The target is a C6 domain-containing protein from Panagrolaimus, possibly a single domain of it.

Target sequence: MDSGIGTDQDLQQVVTTGADGCVEITLTCTADVNTAQTVLTFYQAGVDVGTLVGTGSATAALTCNDAGELTYTTPLGSGVVDQVECTSI

Starting 93-residue minibinder: QLNNLTFIIRFYNRDGTPLSAEARIEDFLIEIYFRRTDRGYQVIIIIYDRRTGEEFADSFFVEELNEDNREEIIERLRPRIIRIIERYRRLQQ

Backbone model:
Amino acid sequence: MDSGIGTDQDLQQVVTTGADGCVEITLTCTADVNTAQTVLTFYQAGVDVGTLVGTGSATAALTCNDAGELTYTTPLGSGVVDQVECTSI
Amino acid sequence: QLNNLTFIIRFYNRDGTPLSAEARIEDFLIEIYFRRTDRGYQVIIIIYDRRTGEEFADSFFVEELNEDNREEIIERLRPRIIRIIERYRRLQQ
């Protein structure tokens, strides 16, 4: 489901390669209005697995696990992720 | 205490913006937004600790939002909100 990609808000990506060759991706979701709530929704295999929020912007770092899969982290938990959606509300 | 969470659901629809609701418990402000998507609605929960300014979010999807499923949505919201607040309180120990 691609309901919010690029149509609601910009999703900026900065990709780096760690010392072990695994990628680290820094994602920034920025609202058009700096007082709007900015929501990052994380998906794995089409299932919503996590959510982050920030006022005006939200930032997430995706890092590898031992199996080479990208993971997200929120204050409420972490897990494997293969898609991220940026929305402002 | 947390099992007695009361919801105030106001469907805010001024200019086609997402519908919203709110709930309150202790020092938390809980905002619920209903974002329309191609497949229905994303129900977005934002929990704000009024003392510290910390924000937490969760969300889930429903196919429709109407009188027939309002109670079902409330009953899906309740345990998620309670679980988040309980986890947050344990982390504050």

The site spans target strands carrying Gln37, Thr41, Tyr43, Asp48, Thr51, Val53, Glu85 and Ile89, plus loop residues including Asp8, Pro75 and Leu76. All structures and outcomes here come from computation, not measurement. Each design makes replacements in the parent, the best binder so far, and is compared with it.

What does S59A/F61Y do to the starting binder? It is expected to reduce affinity sharply. Ser59, in the binder's fifth strand, hydrogen-bonds to target Thr51 through both side chain and backbone. Alanine keeps neither bond, suggesting that the strand shifts. Tyr61 still lies against target Tyr43 but trades packing on Asp48 for a bond to Glu85.

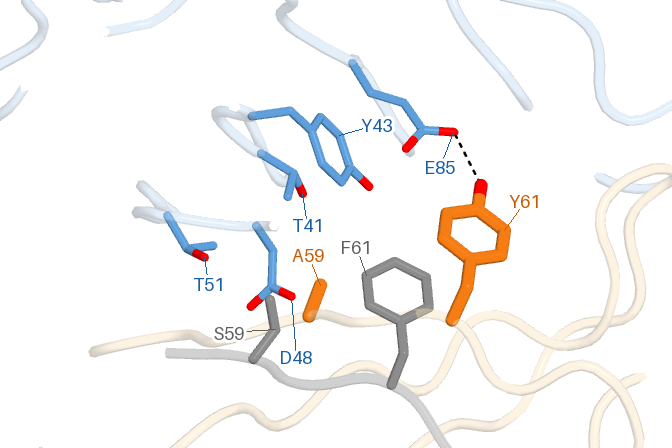
S59A/F61Y near target Tyr43, Asp48 and Thr51, with old side chains gray, new ones orange and target residues blue. Throughout, dashed lines are the polar contacts of just the one model drawn; the text follows the consensus of the predictions, so the two can differ.

How does D38I/I46F compare? Reduced affinity is expected. In the fourth strand, Phe46 adds target Val39 to isoleucine's contacts with Gln37 and Val53, but binder Glu55 loses its bond to Gln37, perhaps displaced by the ring. Loop position 38 has little target contact either way.

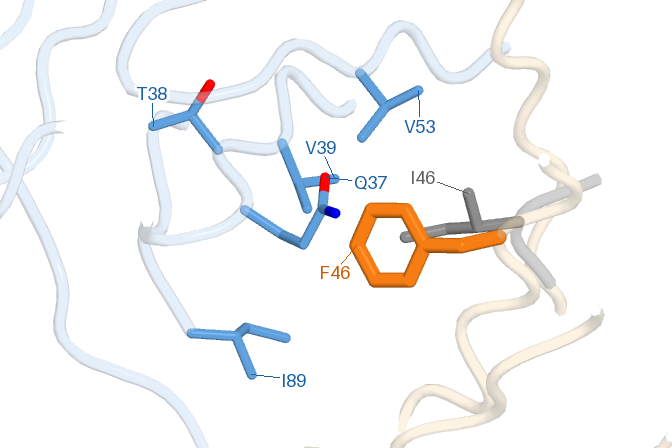
I46F beside target Gln37, Val39 and Val53.

What happens with S59E/F61L? Expected affinity falls steeply, and no reliable binding arrangement emerges. Glutamate could bring unwelcome negative charge near target Asp48, while leucine removes the ring that rests on Tyr43.

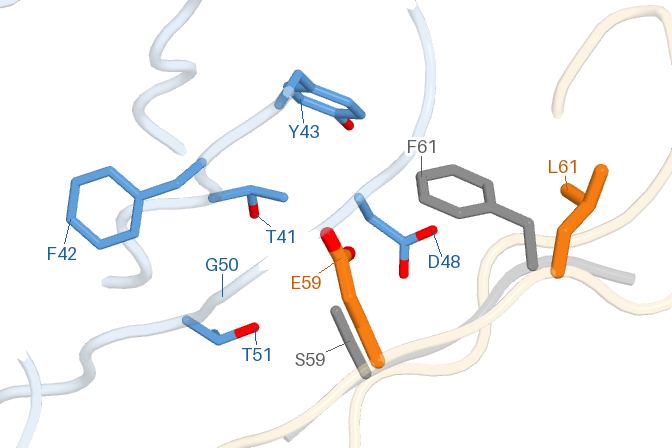
S59E/F61L near target Tyr43, Asp48 and Thr51.

What is the effect of R35E/T37I? This design is expected to reduce affinity greatly, and its placement is uncertain. Arg35, in the binder's third strand, forms salt bridges with target Asp8 and Glu85, so charge reversal plausibly turns attraction into repulsion. The binder's loop residue Thr37 only grazes target Ser3.

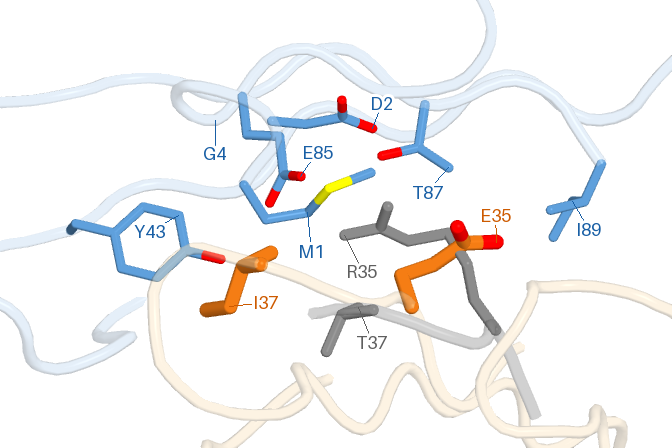
R35E/T37I with target Met1, Glu85 and Thr87.

How does I44K/L91M fare? A large drop in affinity is expected, again without a dependable model of the complex. Binder Ile44 lightly touches target Val39 and Ile89, and helix residue Leu91 brushes Pro75. Such faint contacts explain little, though lysine may suit those nonpolar surroundings poorly.

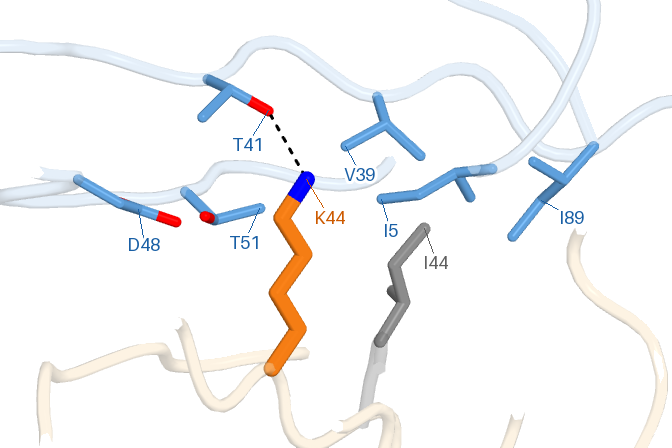
I44K near target Val39 and Ile89.

What follows from E55Q/F61H? The pair is expected to enhance affinity, and this design becomes the parent. Binder Gln55 retains glutamate's bonds to target Gln37 and Thr55 and adds packing on Val53. His61 preserves ring contact with target Tyr43 and hydrogen-bonds to Asp48, which phenylalanine's side chain cannot do. Either replacement may contribute.

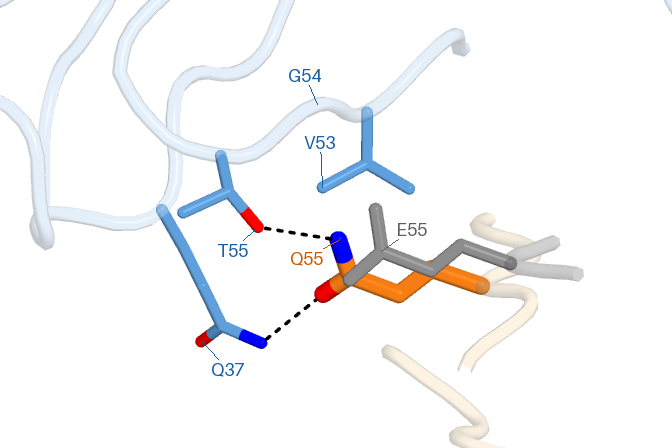
E55Q beside target Gln37, Val53 and Thr55.

Where does F56Y/A57G lead? Expected affinity hardly changes, so the parent stays. Tyr56 rests on target Pro75 as phenylalanine does. Glycine gives up most of Ala57's packing on target Thr51 and Val53, while binder Ile44 gains contact with Val39, possibly compensating.

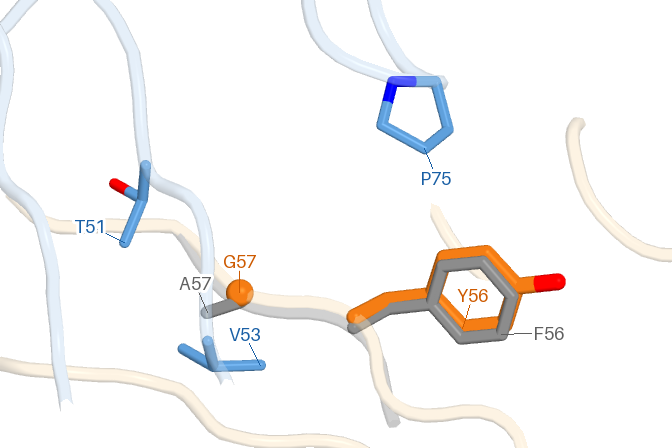
F56Y/A57G with target Thr51, Val53 and Pro75.

What does D58N/I84M do? It is expected to enhance affinity, and both replacements carry forward. Helix residue Met84 packs against target Leu76 as isoleucine does, and binder Phe56 now joins it. Asn58 makes only glancing contact with target Thr51 and Leu76, though shedding a negative charge may help near this acidic target.

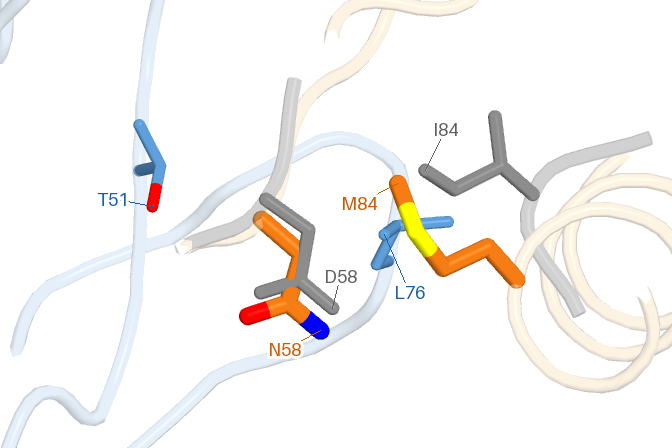
D58N/I84M beside target Thr51 and Leu76.

How does R36F/R39Q compare with this parent? Affinity is expected to stay similar, and neither replacement is kept. Position 36 exchanges packing on target Ser3 for a light touch on Ile5, and loop position 39 loses its bond to the backbone of target Gly46. These contacts appear dispensable.

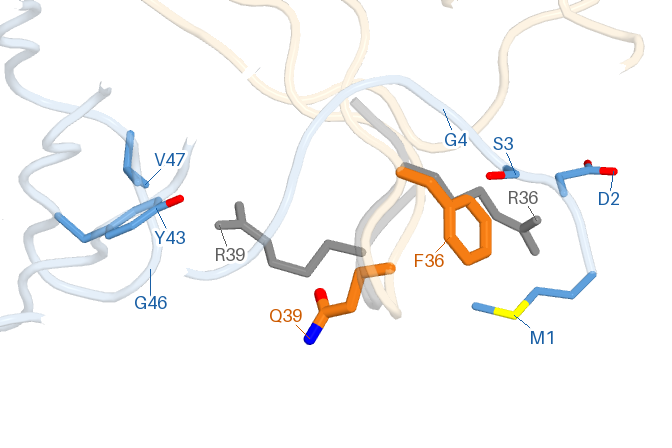
R36F/R39Q near target Ser3 and Gly46.

What comes of Y33A/Y48K? The expected affinity is about level, leaving the parent in place. Ala33 loses most of tyrosine's packing on target Ile5 and Ile89, and binder Lys48 drops the bond to Gln37. Neighbors may cover for them, since binder Glu31 bonds to Gln37 and Ile44 packs on Ile89.

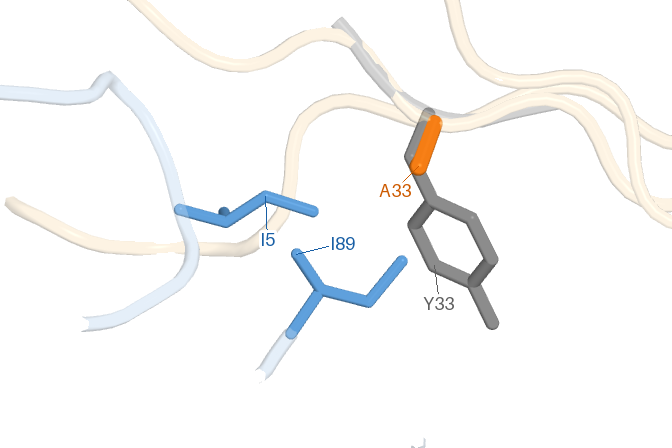
Y33A with target Ile5 and Ile89.

What about Q55E/H61F? Restoring these starting residues is expected to reduce affinity substantially. Binder Glu55 fails to bond to target Gln37, Phe61 has no lasting contact, and Ser59 loses its backbone bond to Thr51. This supports the value of the earlier pair without separating its members.

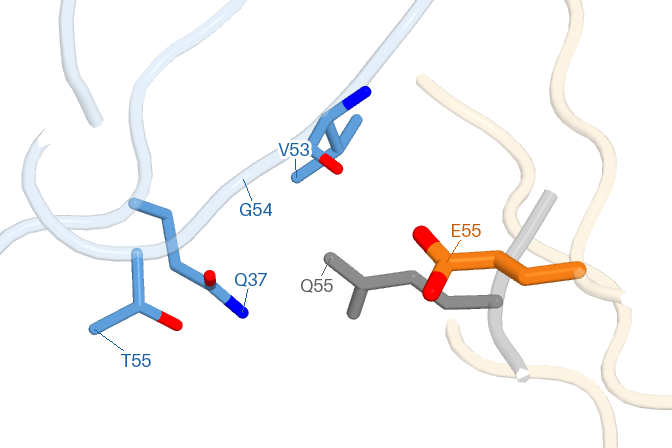
Q55E near target Gln37, Val53 and Thr55.

How does P18V/I46A perform? No appreciable change in affinity is expected, and the parent remains. Ala46 still reaches target Val53, while binder Tyr33 takes over the packing on Gln37. Val18, in the second strand, merely brushes target Ile89. Position 46 apparently needs little bulk.

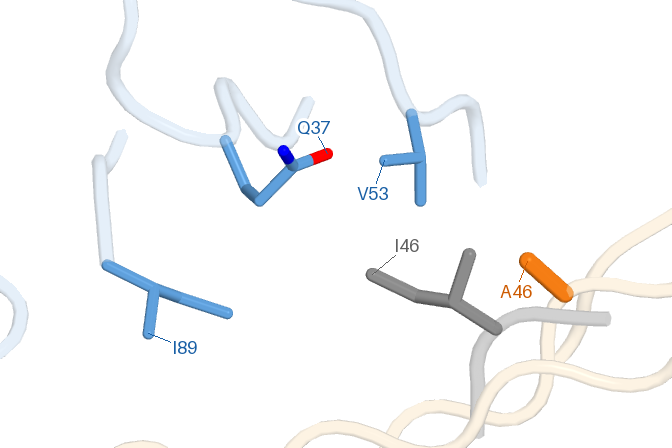
P18V/I46A's position 46 beside target Gln37 and Val53.

What results from Y33W/Q55R? Enhanced affinity is expected, making this design the parent. Binder Arg55 keeps glutamine's contacts with target Gln37 and Val53, bonds to Thr55 and packs against Gly54, plausibly thanks to its length and several hydrogen-bond donors. Trp33 holds target Ile89 but loses Ile5. The gain cannot be assigned to one replacement.

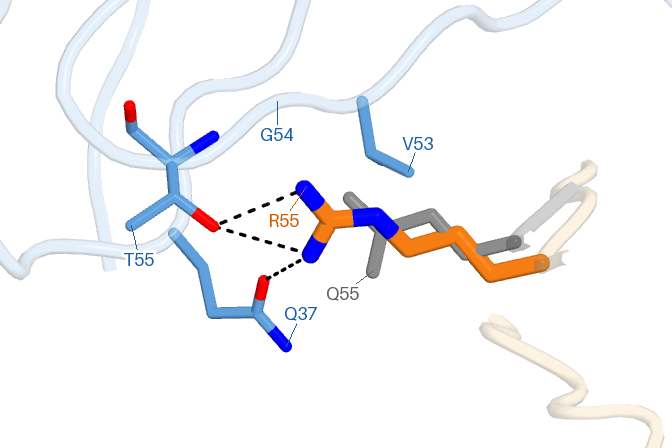
Q55R with target Gln37, Val53, Gly54 and Thr55.

What does R55Q/F56V bring? It is expected to reduce affinity severely, and the binder cannot be placed reliably. Arginine's extra reach goes, along with the ring covering target Pro75 and Leu76. Because Gln55 serves in earlier parents, the shorter Val56 is the likelier cause, though it is not tested alone.

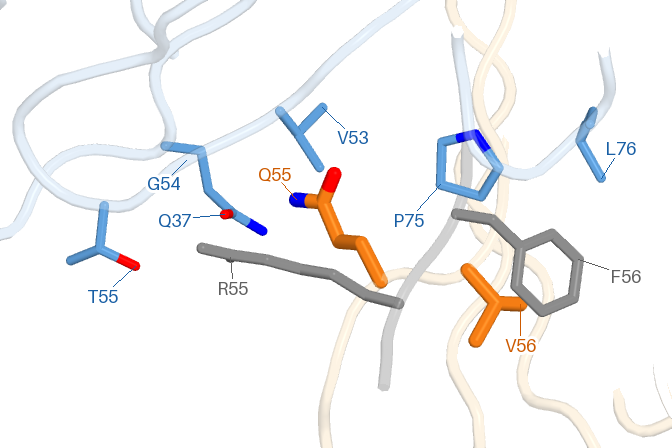
R55Q/F56V laid onto the parent's pose, near target Gln37, Pro75 and Leu76.

How does W33Y/Q42H turn out? Expected affinity declines. Tyr33 keeps contact with target Ile89 and adds Gln37, but His42, in the fourth strand, loses glutamine's hydrogen bond to target Thr41. That loss may matter, as may the removal of tryptophan.

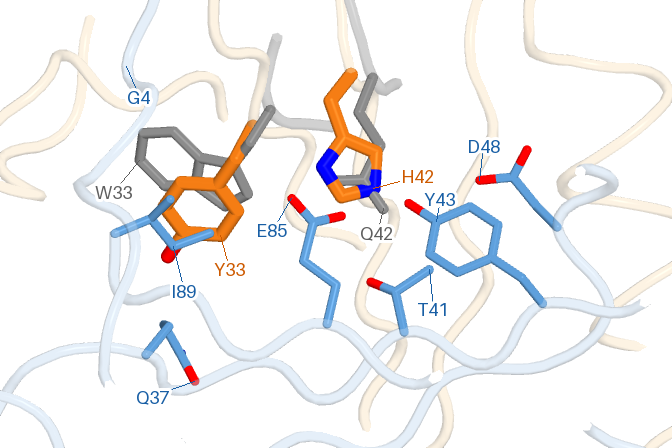
W33Y/Q42H with target Gln37, Thr41 and Ile89.

What is the outcome of R36F/I46L? The pair is expected to reduce affinity. Phe36 loses arginine's faint contacts with the target's N-terminal loop, and Leu46 still packs on Val53. Elsewhere, binder Arg35 leaves target Ile5 and Tyr48 loses its bond to Gln37. R36F is tolerated in an earlier design, which tentatively points to leucine's different branching.

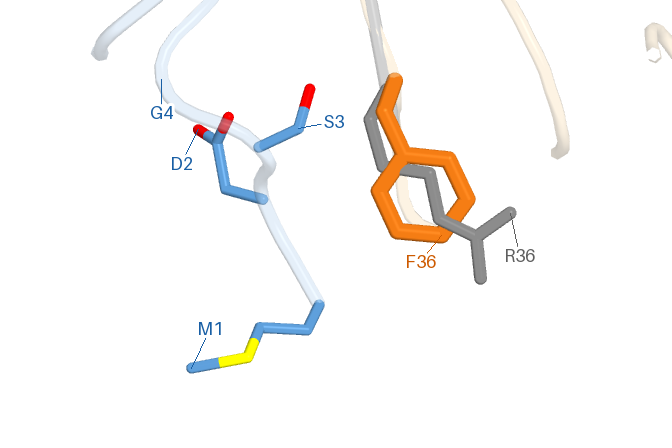
R36F near target Ser3 and Gly4.

The best design overall carries Y33W/E55R/D58N/F61H/I84M. Its interface is modelled with confidence, and it is expected to enhance affinity greatly over the starting binder.

Final sequence: QLNNLTFIIRFYNRDGTPLSAEARIEDFLIEIWFRRTDRGYQVIIIIYDRRTGERFANSFHVEELNEDNREEIIERLRPRIIRMIERYRRLQQ

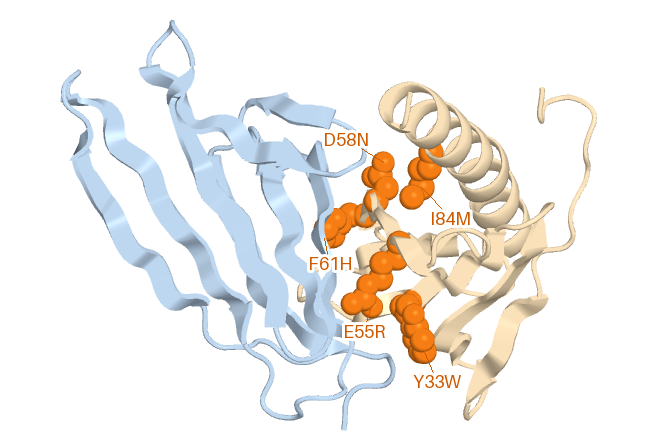
The final complex, with the target pale blue, the binder pale orange and side chains that differ from the start as orange spheres.

The predictions favor a binder whose fifth strand lies along target Thr51 and Val53. That strand wants a long hydrogen-bond donor such as Arg55 for target Gln37 and Thr55, an aromatic residue at 56 for Pro75, a small hydroxyl-bearing Ser59 beside Thr51, and a polar ring such as His61 for Tyr43 and Asp48. On neighboring binder strands, they favor positive Arg35 facing target Asp8 and Glu85, Gln42 bonding to Thr41, and nonpolar Trp33 and Ile44 against Ile89. Binder Met84, Arg87 and Leu91 cover target Leu76 from the helix.

Since every replacement is tested in a pair, the cautions are inferences. The predictions argue against acidic residues at binder positions 35, 55 and 59, lysine at 44, valine at 56, and phenylalanine or leucine at 46.